Side-chain changes in a minibinder against a bacterial DUF1499 domain-containing protein

The target is a bacterial DUF1499 domain-containing protein, modelled with this sequence: MEFPVPQFKKFSQHLIEIAKKFSLNPEKLRIEFYAPNTQAILIERNEDVDFKIHINLQENRIISVQRLSKNGNDTTDRLKEKYRRFMK

The starting binder is: GKILKTAESDGRYIVLRRYVDKNGKYYFKILFYKDKNEADSEHGFSEFILYSEKDAERLFEEYAQ

Backbone model:
Amino acid sequence: MEFPVPQFKKFSQHLIEIAKKFSLNPEKLRIEFYAPNTQAILIERNEDVDFKIHINLQENRIISVQRLSKNGNDTTDRLKEKYRRFMK
Amino acid sequence: GKILKTAESDGRYIVLRRYVDKNGKYYFKILFYKDKNEADSEHGFSEFILYSEKDAERLFEEYAQ
Repeated sequence: MEFPVPQFKKFSQHLIEIAKKFSLNPEKLRIEFYAPNTQAILIERNEDVDFKIHINLQENRIISVQRLSKNGNDTTDRLKEKYRRFMK
Repeated sequence: GKILKTAESDGRYIVLRRYVDKNGKYYFKILFYKDKNEADSEHGFSEFILYSEKDAERLFEEYAQ
């Protein structure tokens, strides 16, 4: 583990907490942007398709989901259903 | 889904569509295509899903510049 020790440990902890709250897989997540108690932008890889997930942390709501990868185009609607339940 | 807006920008054809989910609630997609001829496809090469009309329109306009 090659992270700055105290900041990265807290960051990983926050990632795990967000993953639990939004039913995301922490082993497939990475953080693109994180502002504590405000917003997070995560990328989750599902079935070889990358999803960019913009989260409002004050409202505990997913604002938008973007499909980034062209791989697995036919599966994206099924996979997006897991995100939709947190979008309103 | 009903097409609300379309644009051609930066070599892309971009479509904002409105859909209705199982519960009768509106949601929105912004779909990106290589050109207008691809727009009959159900899926773009990339797409957004959002439930806020204001956010969807704002995001569409950002890409439609």

All structures and effects on binding described here come from computation, not experiment.

Changing binder Glu47 to Asn makes predicted binding much weaker. Glu47 lies on the binder's fourth strand, pairs its backbone with target Arg67, and forms salt bridges with target Arg67 and Lys80. Asparagine is shorter and uncharged, and the variant has no reliable binding mode, probably because it cannot make those bridges.

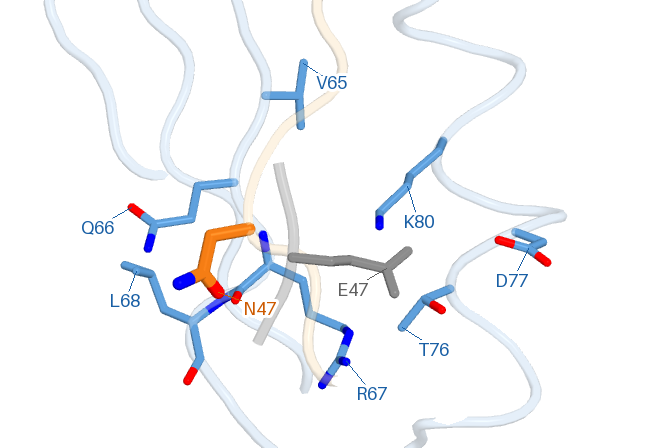
Binder Glu47 to Asn, overlaid on the starting pose, with the old side chain gray, the new one orange, and target residues including Arg67 and Lys80 blue. Here and below, any dashes link polar atoms that lie close in one sampled model; the description keeps to bonds found in a majority of the models.

Combining Glu47 to Asn with Ile49 to Ala also ranks far below the start. Binder Ile49, on the same strand, shares a backbone hydrogen bond with target Val65 and rests against target Lys80 and Met87. Alanine offers little surface for that packing, but its effect is unclear, since Asn47 alone already leaves the pose uncertain.

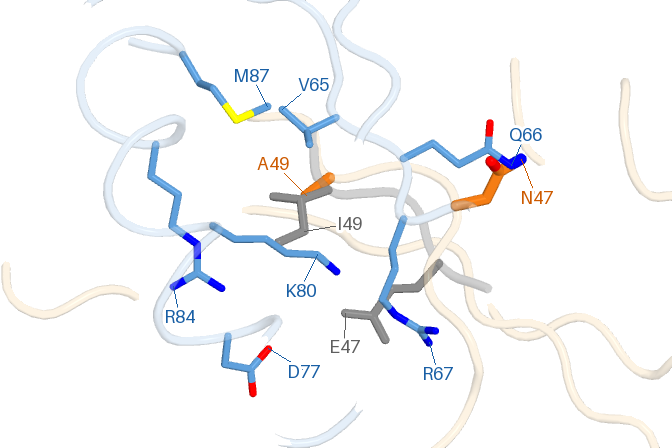
Binder Glu47 to Asn and Ile49 to Ala, overlaid on the starting pose near target Val65, Arg67, Lys80 and Met87.

A variant with His43 to Asp and Phe48 to Leu is a much poorer predicted binder. In the starting binder, loop residue His43 only grazes target Arg67, Thr76 and Asp77, while Phe48 lies against target Gln66. The variant cannot be placed with confidence. Repulsion from target Asp77 or loss of the flat ring at binder position 48 could be responsible.

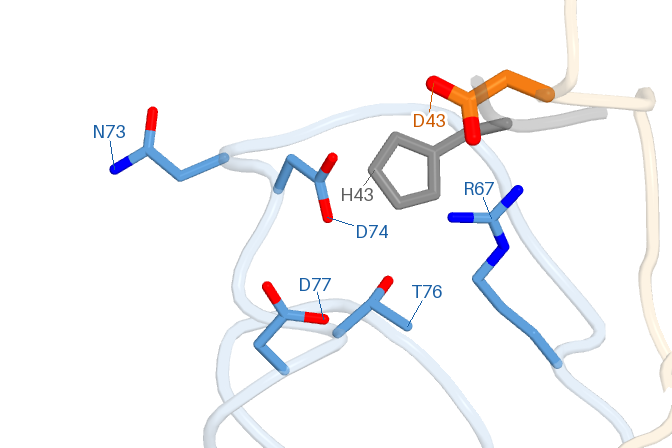
Binder His43 to Asp near target Arg67, Thr76 and Asp77.

Leu50 to Phe is predicted to be strongly deleterious. Binder Leu50 ends the fourth strand and contacts target Ser64. With phenylalanine no dependable complex emerges, suggesting that a larger, rigid ring fits this spot poorly.

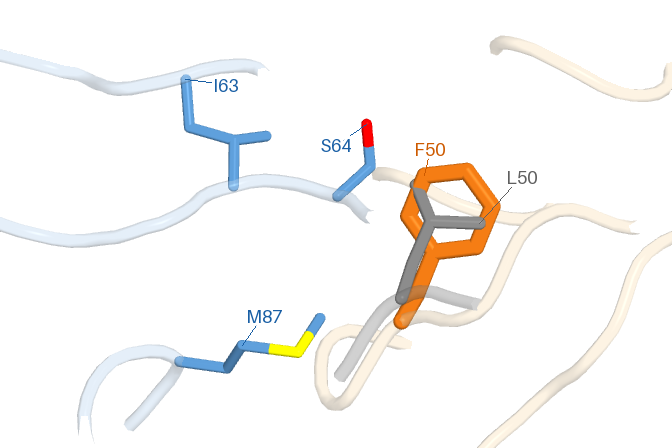
Binder Leu50 to Phe beside target Ile63, Ser64 and Met87.

With Phe48 to Trp, the binder underperforms badly in silico. The phenyl ring packs against target Gln66, whereas the tryptophan variant has no well-defined pose. Aromatic character alone seems insufficient, and the indole may be too bulky.

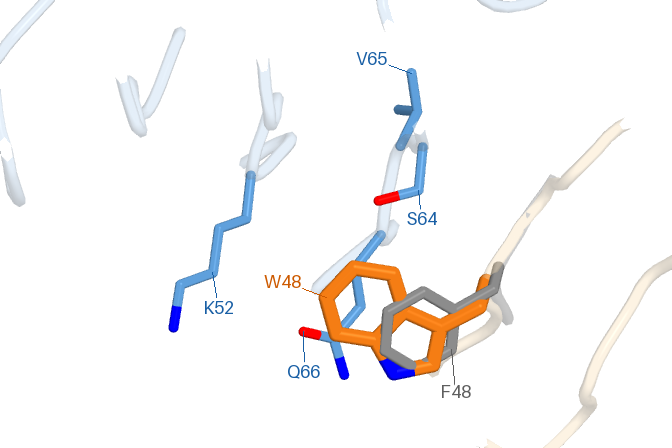
Binder Phe48 to Trp near target Lys52, Ser64 and Gln66.

Changing Ile49 to Met makes predicted binding much stronger. Binder Met49 keeps the backbone hydrogen bond to target Val65 and the packing against Lys80 and Met87, and it also reaches target Arg84. Binder Tyr51 gains a hydrogen bond to the same arginine. A long, unbranched side chain probably fits better along the nonpolar stretches of these helix residues. This variant becomes the current lead.

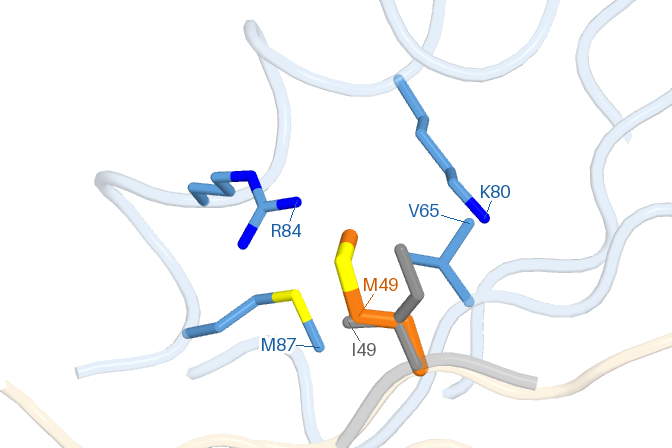
Binder Ile49 to Met among target Val65, Lys80, Arg84 and Met87.

Phe45 to Ala together with Met49 to Ile ranks far below the current lead. Restoring isoleucine presumably gives up the reach to target Arg84. Yet this variant, which lacks a credible pose, differs from the starting binder only at position 45. Binder Phe45 bonds to target Arg67 through its backbone, so its ring may help indirectly by holding the strand in shape.

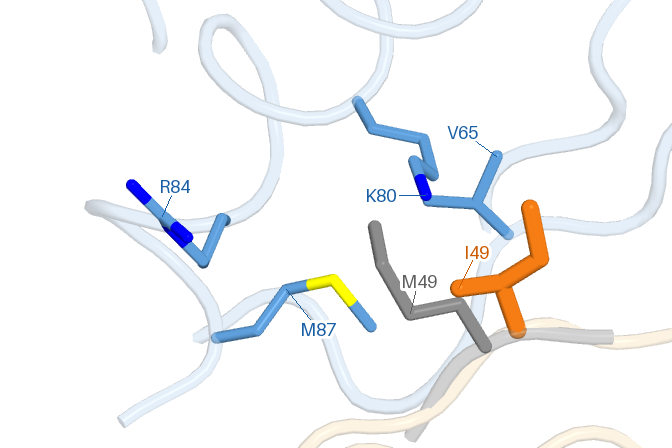
Binder Met49 to Ile among target Val65, Lys80, Arg84 and Met87.

The pair Ser46 to Asp and Phe48 to Tyr gives a much poorer predicted binder. Binder Ser46 hydrogen-bonds to target Gln66 and to the backbone of target Arg67, and aspartate keeps only the first of these. Binder Tyr48 adds a hydrogen bond to Gln66, but binder Tyr51 loses its bond to target Arg84. A small hydroxyl may suit the close approach to the target backbone better than a carboxylate, though the two changes are not separated.

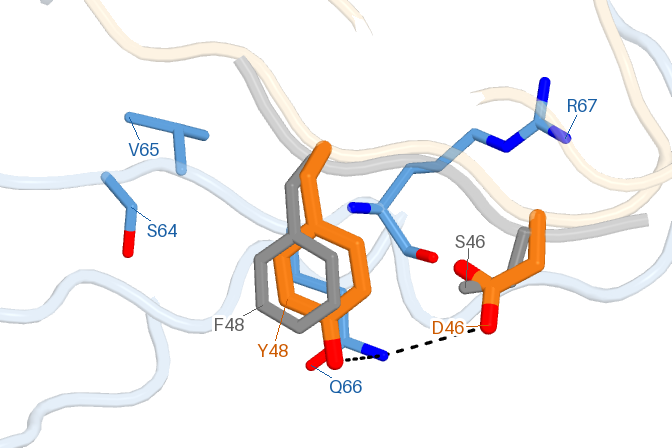
Binder Ser46 to Asp and Phe48 to Tyr beside target Gln66 and Arg67.

Glu47 to Asn, now in the presence of Met49, is predicted to be strongly deleterious. In the current lead, Glu47 packs against target Arg67 and pairs with the charges of both Arg67 and Lys80, despite the nearby target Asp77. Asparagine again leaves the binding mode unresolved, so any relief from that like charge appears too small to repay the lost salt bridges.

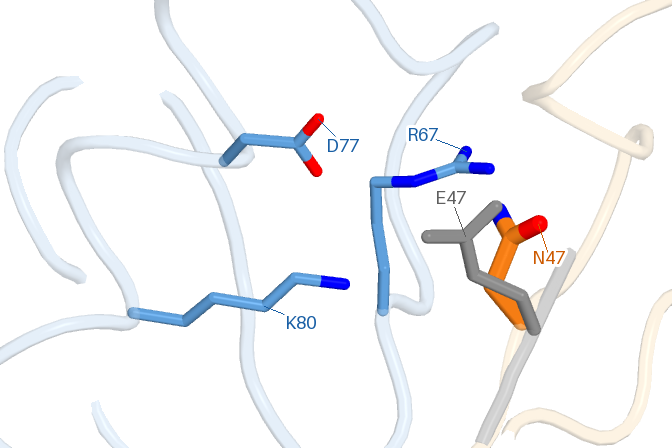
Binder Glu47 to Asn, overlaid on the current lead's pose near target Arg67, Asp77 and Lys80.

Asp21 to Asn with Phe48 to His ranks far lower. In the current lead, Asp21 on the second strand forms a salt bridge with target Lys88, and Phe48 covers target Gln66. The variant finds no convincing pose, which could reflect the missing charge, the smaller and more polar ring, or both.

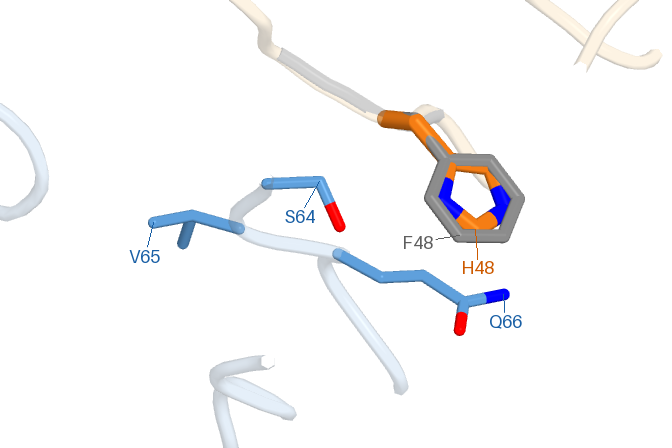
Binder Phe48 to His beside target Ser64, Val65 and Gln66.

When Asp21 to Glu accompanies Glu47 to Asn, predicted binding is much weaker. Binder position 21 keeps the charge that pairs with target Lys88, but position 47 loses the one that pairs with target Arg67 and Lys80. Asn47 suffices to explain the uncertain pose, so little is learned about Glu21.

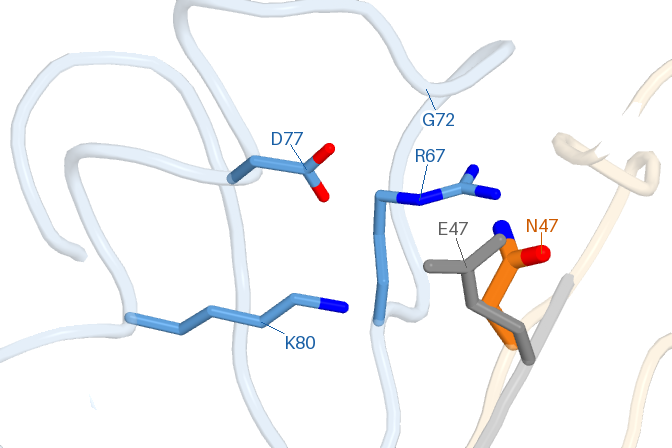
Binder Glu47 to Asn, overlaid on the current lead's pose near target Arg67, Gly72, Asp77 and Lys80.

A variant with His43 to Tyr and Phe48 to Tyr outperforms the current lead in silico. With Met49 in place, binder His43 rests on target loop residues Gly72 and Asn73. Tyr43 keeps those contacts, packs against target Asp77, and hydrogen-bonds to target Asp74 and Asp77. Binder Tyr48 retains the packing on target Gln66 and adds a hydrogen bond to it. Each tyrosine offers a ring for packing and a hydroxyl for polar partners, and either or both may supply the gain. Both join Met49 in the current lead.

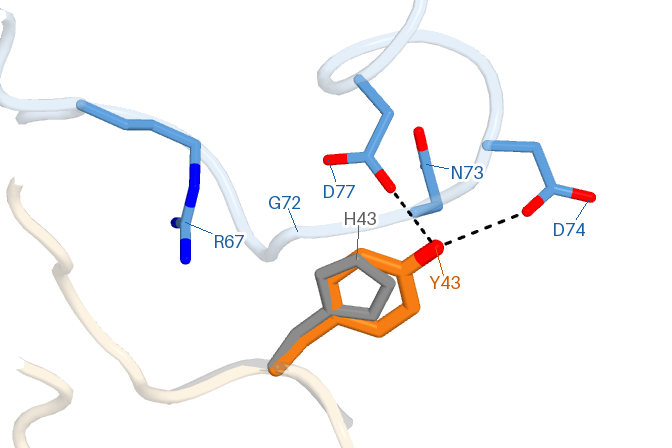
Binder His43 to Tyr near target Gly72, Asn73, Asp74 and Asp77.

Tyr43 to Ile with Glu47 to Leu yields a much poorer predicted binder. These nonpolar side chains can reproduce neither the hydrogen bonds to target Asp74 and Asp77 nor the salt bridges to target Arg67 and Lys80. Either loss could explain why the binder's placement becomes unreliable.

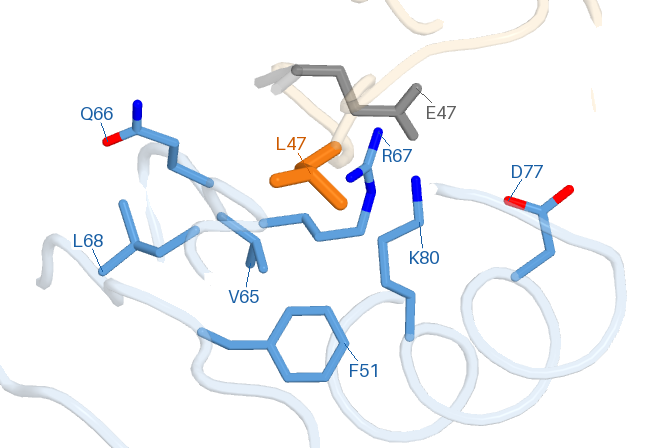
Binder Glu47 to Leu, overlaid on the current lead's pose near target Arg67, Asp77 and Lys80.

Asp55 to Phe ranks far below the current lead. Asp55, in the binder's helix, makes only glancing contact with target Arg61 and Ile63, yet the variant has no trustworthy pose. Such slight contacts do not explain so large an effect.

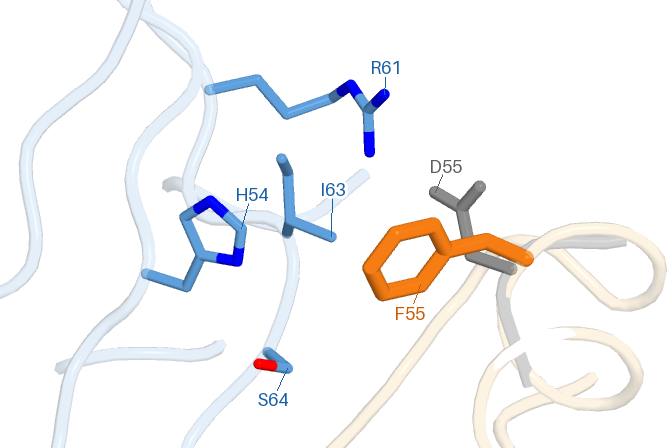
Binder Asp55 to Phe, overlaid on the current lead's pose near target His54, Arg61 and Ile63.

Together, Asp21 to Val and Asp55 to Leu are predicted to be strongly deleterious. In the current lead Asp21 only brushes target Arg84, and valine makes no persistent contact. Binder Leu55 still grazes target Ile63 but no longer Arg61, and binder Lys25 loses its packing against target Lys88. These modest differences hardly account for the result, although removing two negative charges may reduce attraction to a site rich in arginine and lysine.

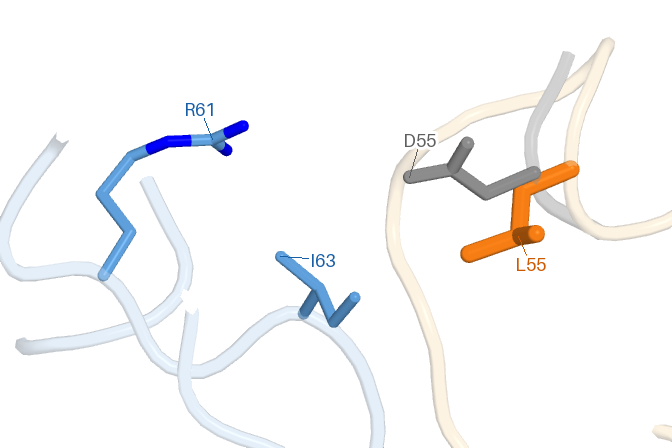
Binder Asp55 to Leu near target Arg61 and Ile63.

Changing Glu47 to Met makes predicted binding much weaker. Methionine has roughly the reach of glutamate but cannot form its salt bridges with target Arg67 and Lys80, and the modelled complex is again uncertain. Taken with the asparagine and leucine variants, this suggests that binder position 47 needs the charge as well as any packing.

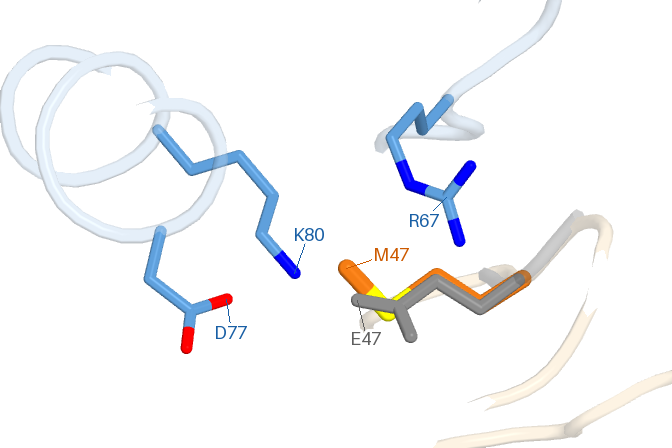
Binder Glu47 to Met, overlaid on the current lead's pose near target Arg67, Asp77 and Lys80.

With Tyr48 to Glu and Leu50 to Glu, the binder underperforms by a wide margin in silico. The replaced side chains lie against target Gln66 and Ser64, both uncharged, and the variant has no clear binding mode. Carboxylates here would probably give up water without gaining a charged partner, so extra negative charge does not seem useful everywhere.

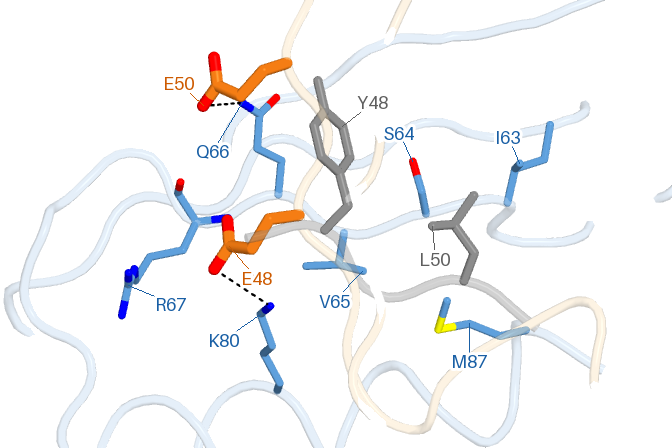
Binder Tyr48 to Glu and Leu50 to Glu beside target Ser64, Val65 and Gln66.

Tyr48 to Met ranks lower than the current lead. Methionine packs against target Gln66 and also Ser64, but the hydrogen bond to Gln66 is gone. The wider contact apparently does not make up for the ring and its hydroxyl, and Tyr48 stays.

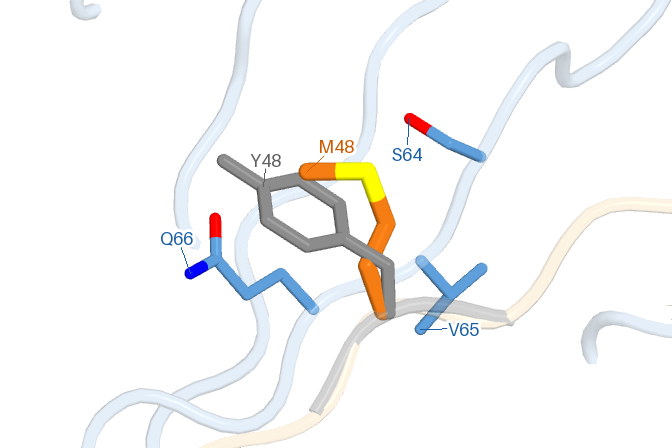
Binder Tyr48 to Met beside target Ser64, Val65 and Gln66.

The best design overall carries His43 to Tyr, Phe48 to Tyr and Ile49 to Met. It ranks far above the start and has a confidently predicted interface. Its sequence is: GKILKTAESDGRYIVLRRYVDKNGKYYFKILFYKDKNEADSEYGFSEYMLYSEKDAERLFEEYAQ

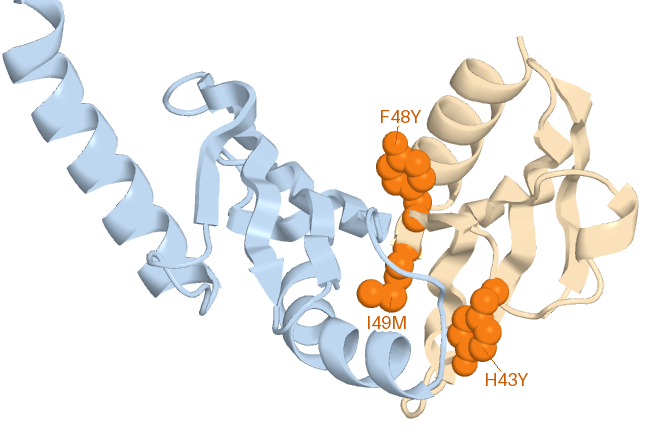
The whole final complex, with the target pale blue, the binder pale orange, and the side chains that differ from the start as orange spheres.

For this target, the predictions favor a binder strand that pairs its backbone with target Val65 and Arg67. On one face of that strand they favor glutamate at position 47, bridging target Arg67 and Lys80, and a long, flexible methionine at 49 against target Lys80, Arg84 and Met87, with binder Tyr51 bonding to Arg84 just beyond. On the other face they favor a small hydroxyl at 46, tyrosine at 48 and leucine at 50, along target Gln66 and Ser64. Tyrosine at binder position 43, introduced only alongside Tyr48, extends the interface to target Asp74 and Asp77.

The same predictions argue against neutralizing binder Glu47, placing tryptophan at 48 or phenylalanine at 50, and making Asp55 hydrophobic. Less directly, from variants with paired changes, they also disfavor trimming binder Phe45 and putting acidic side chains at 43, 46, 48 or 50.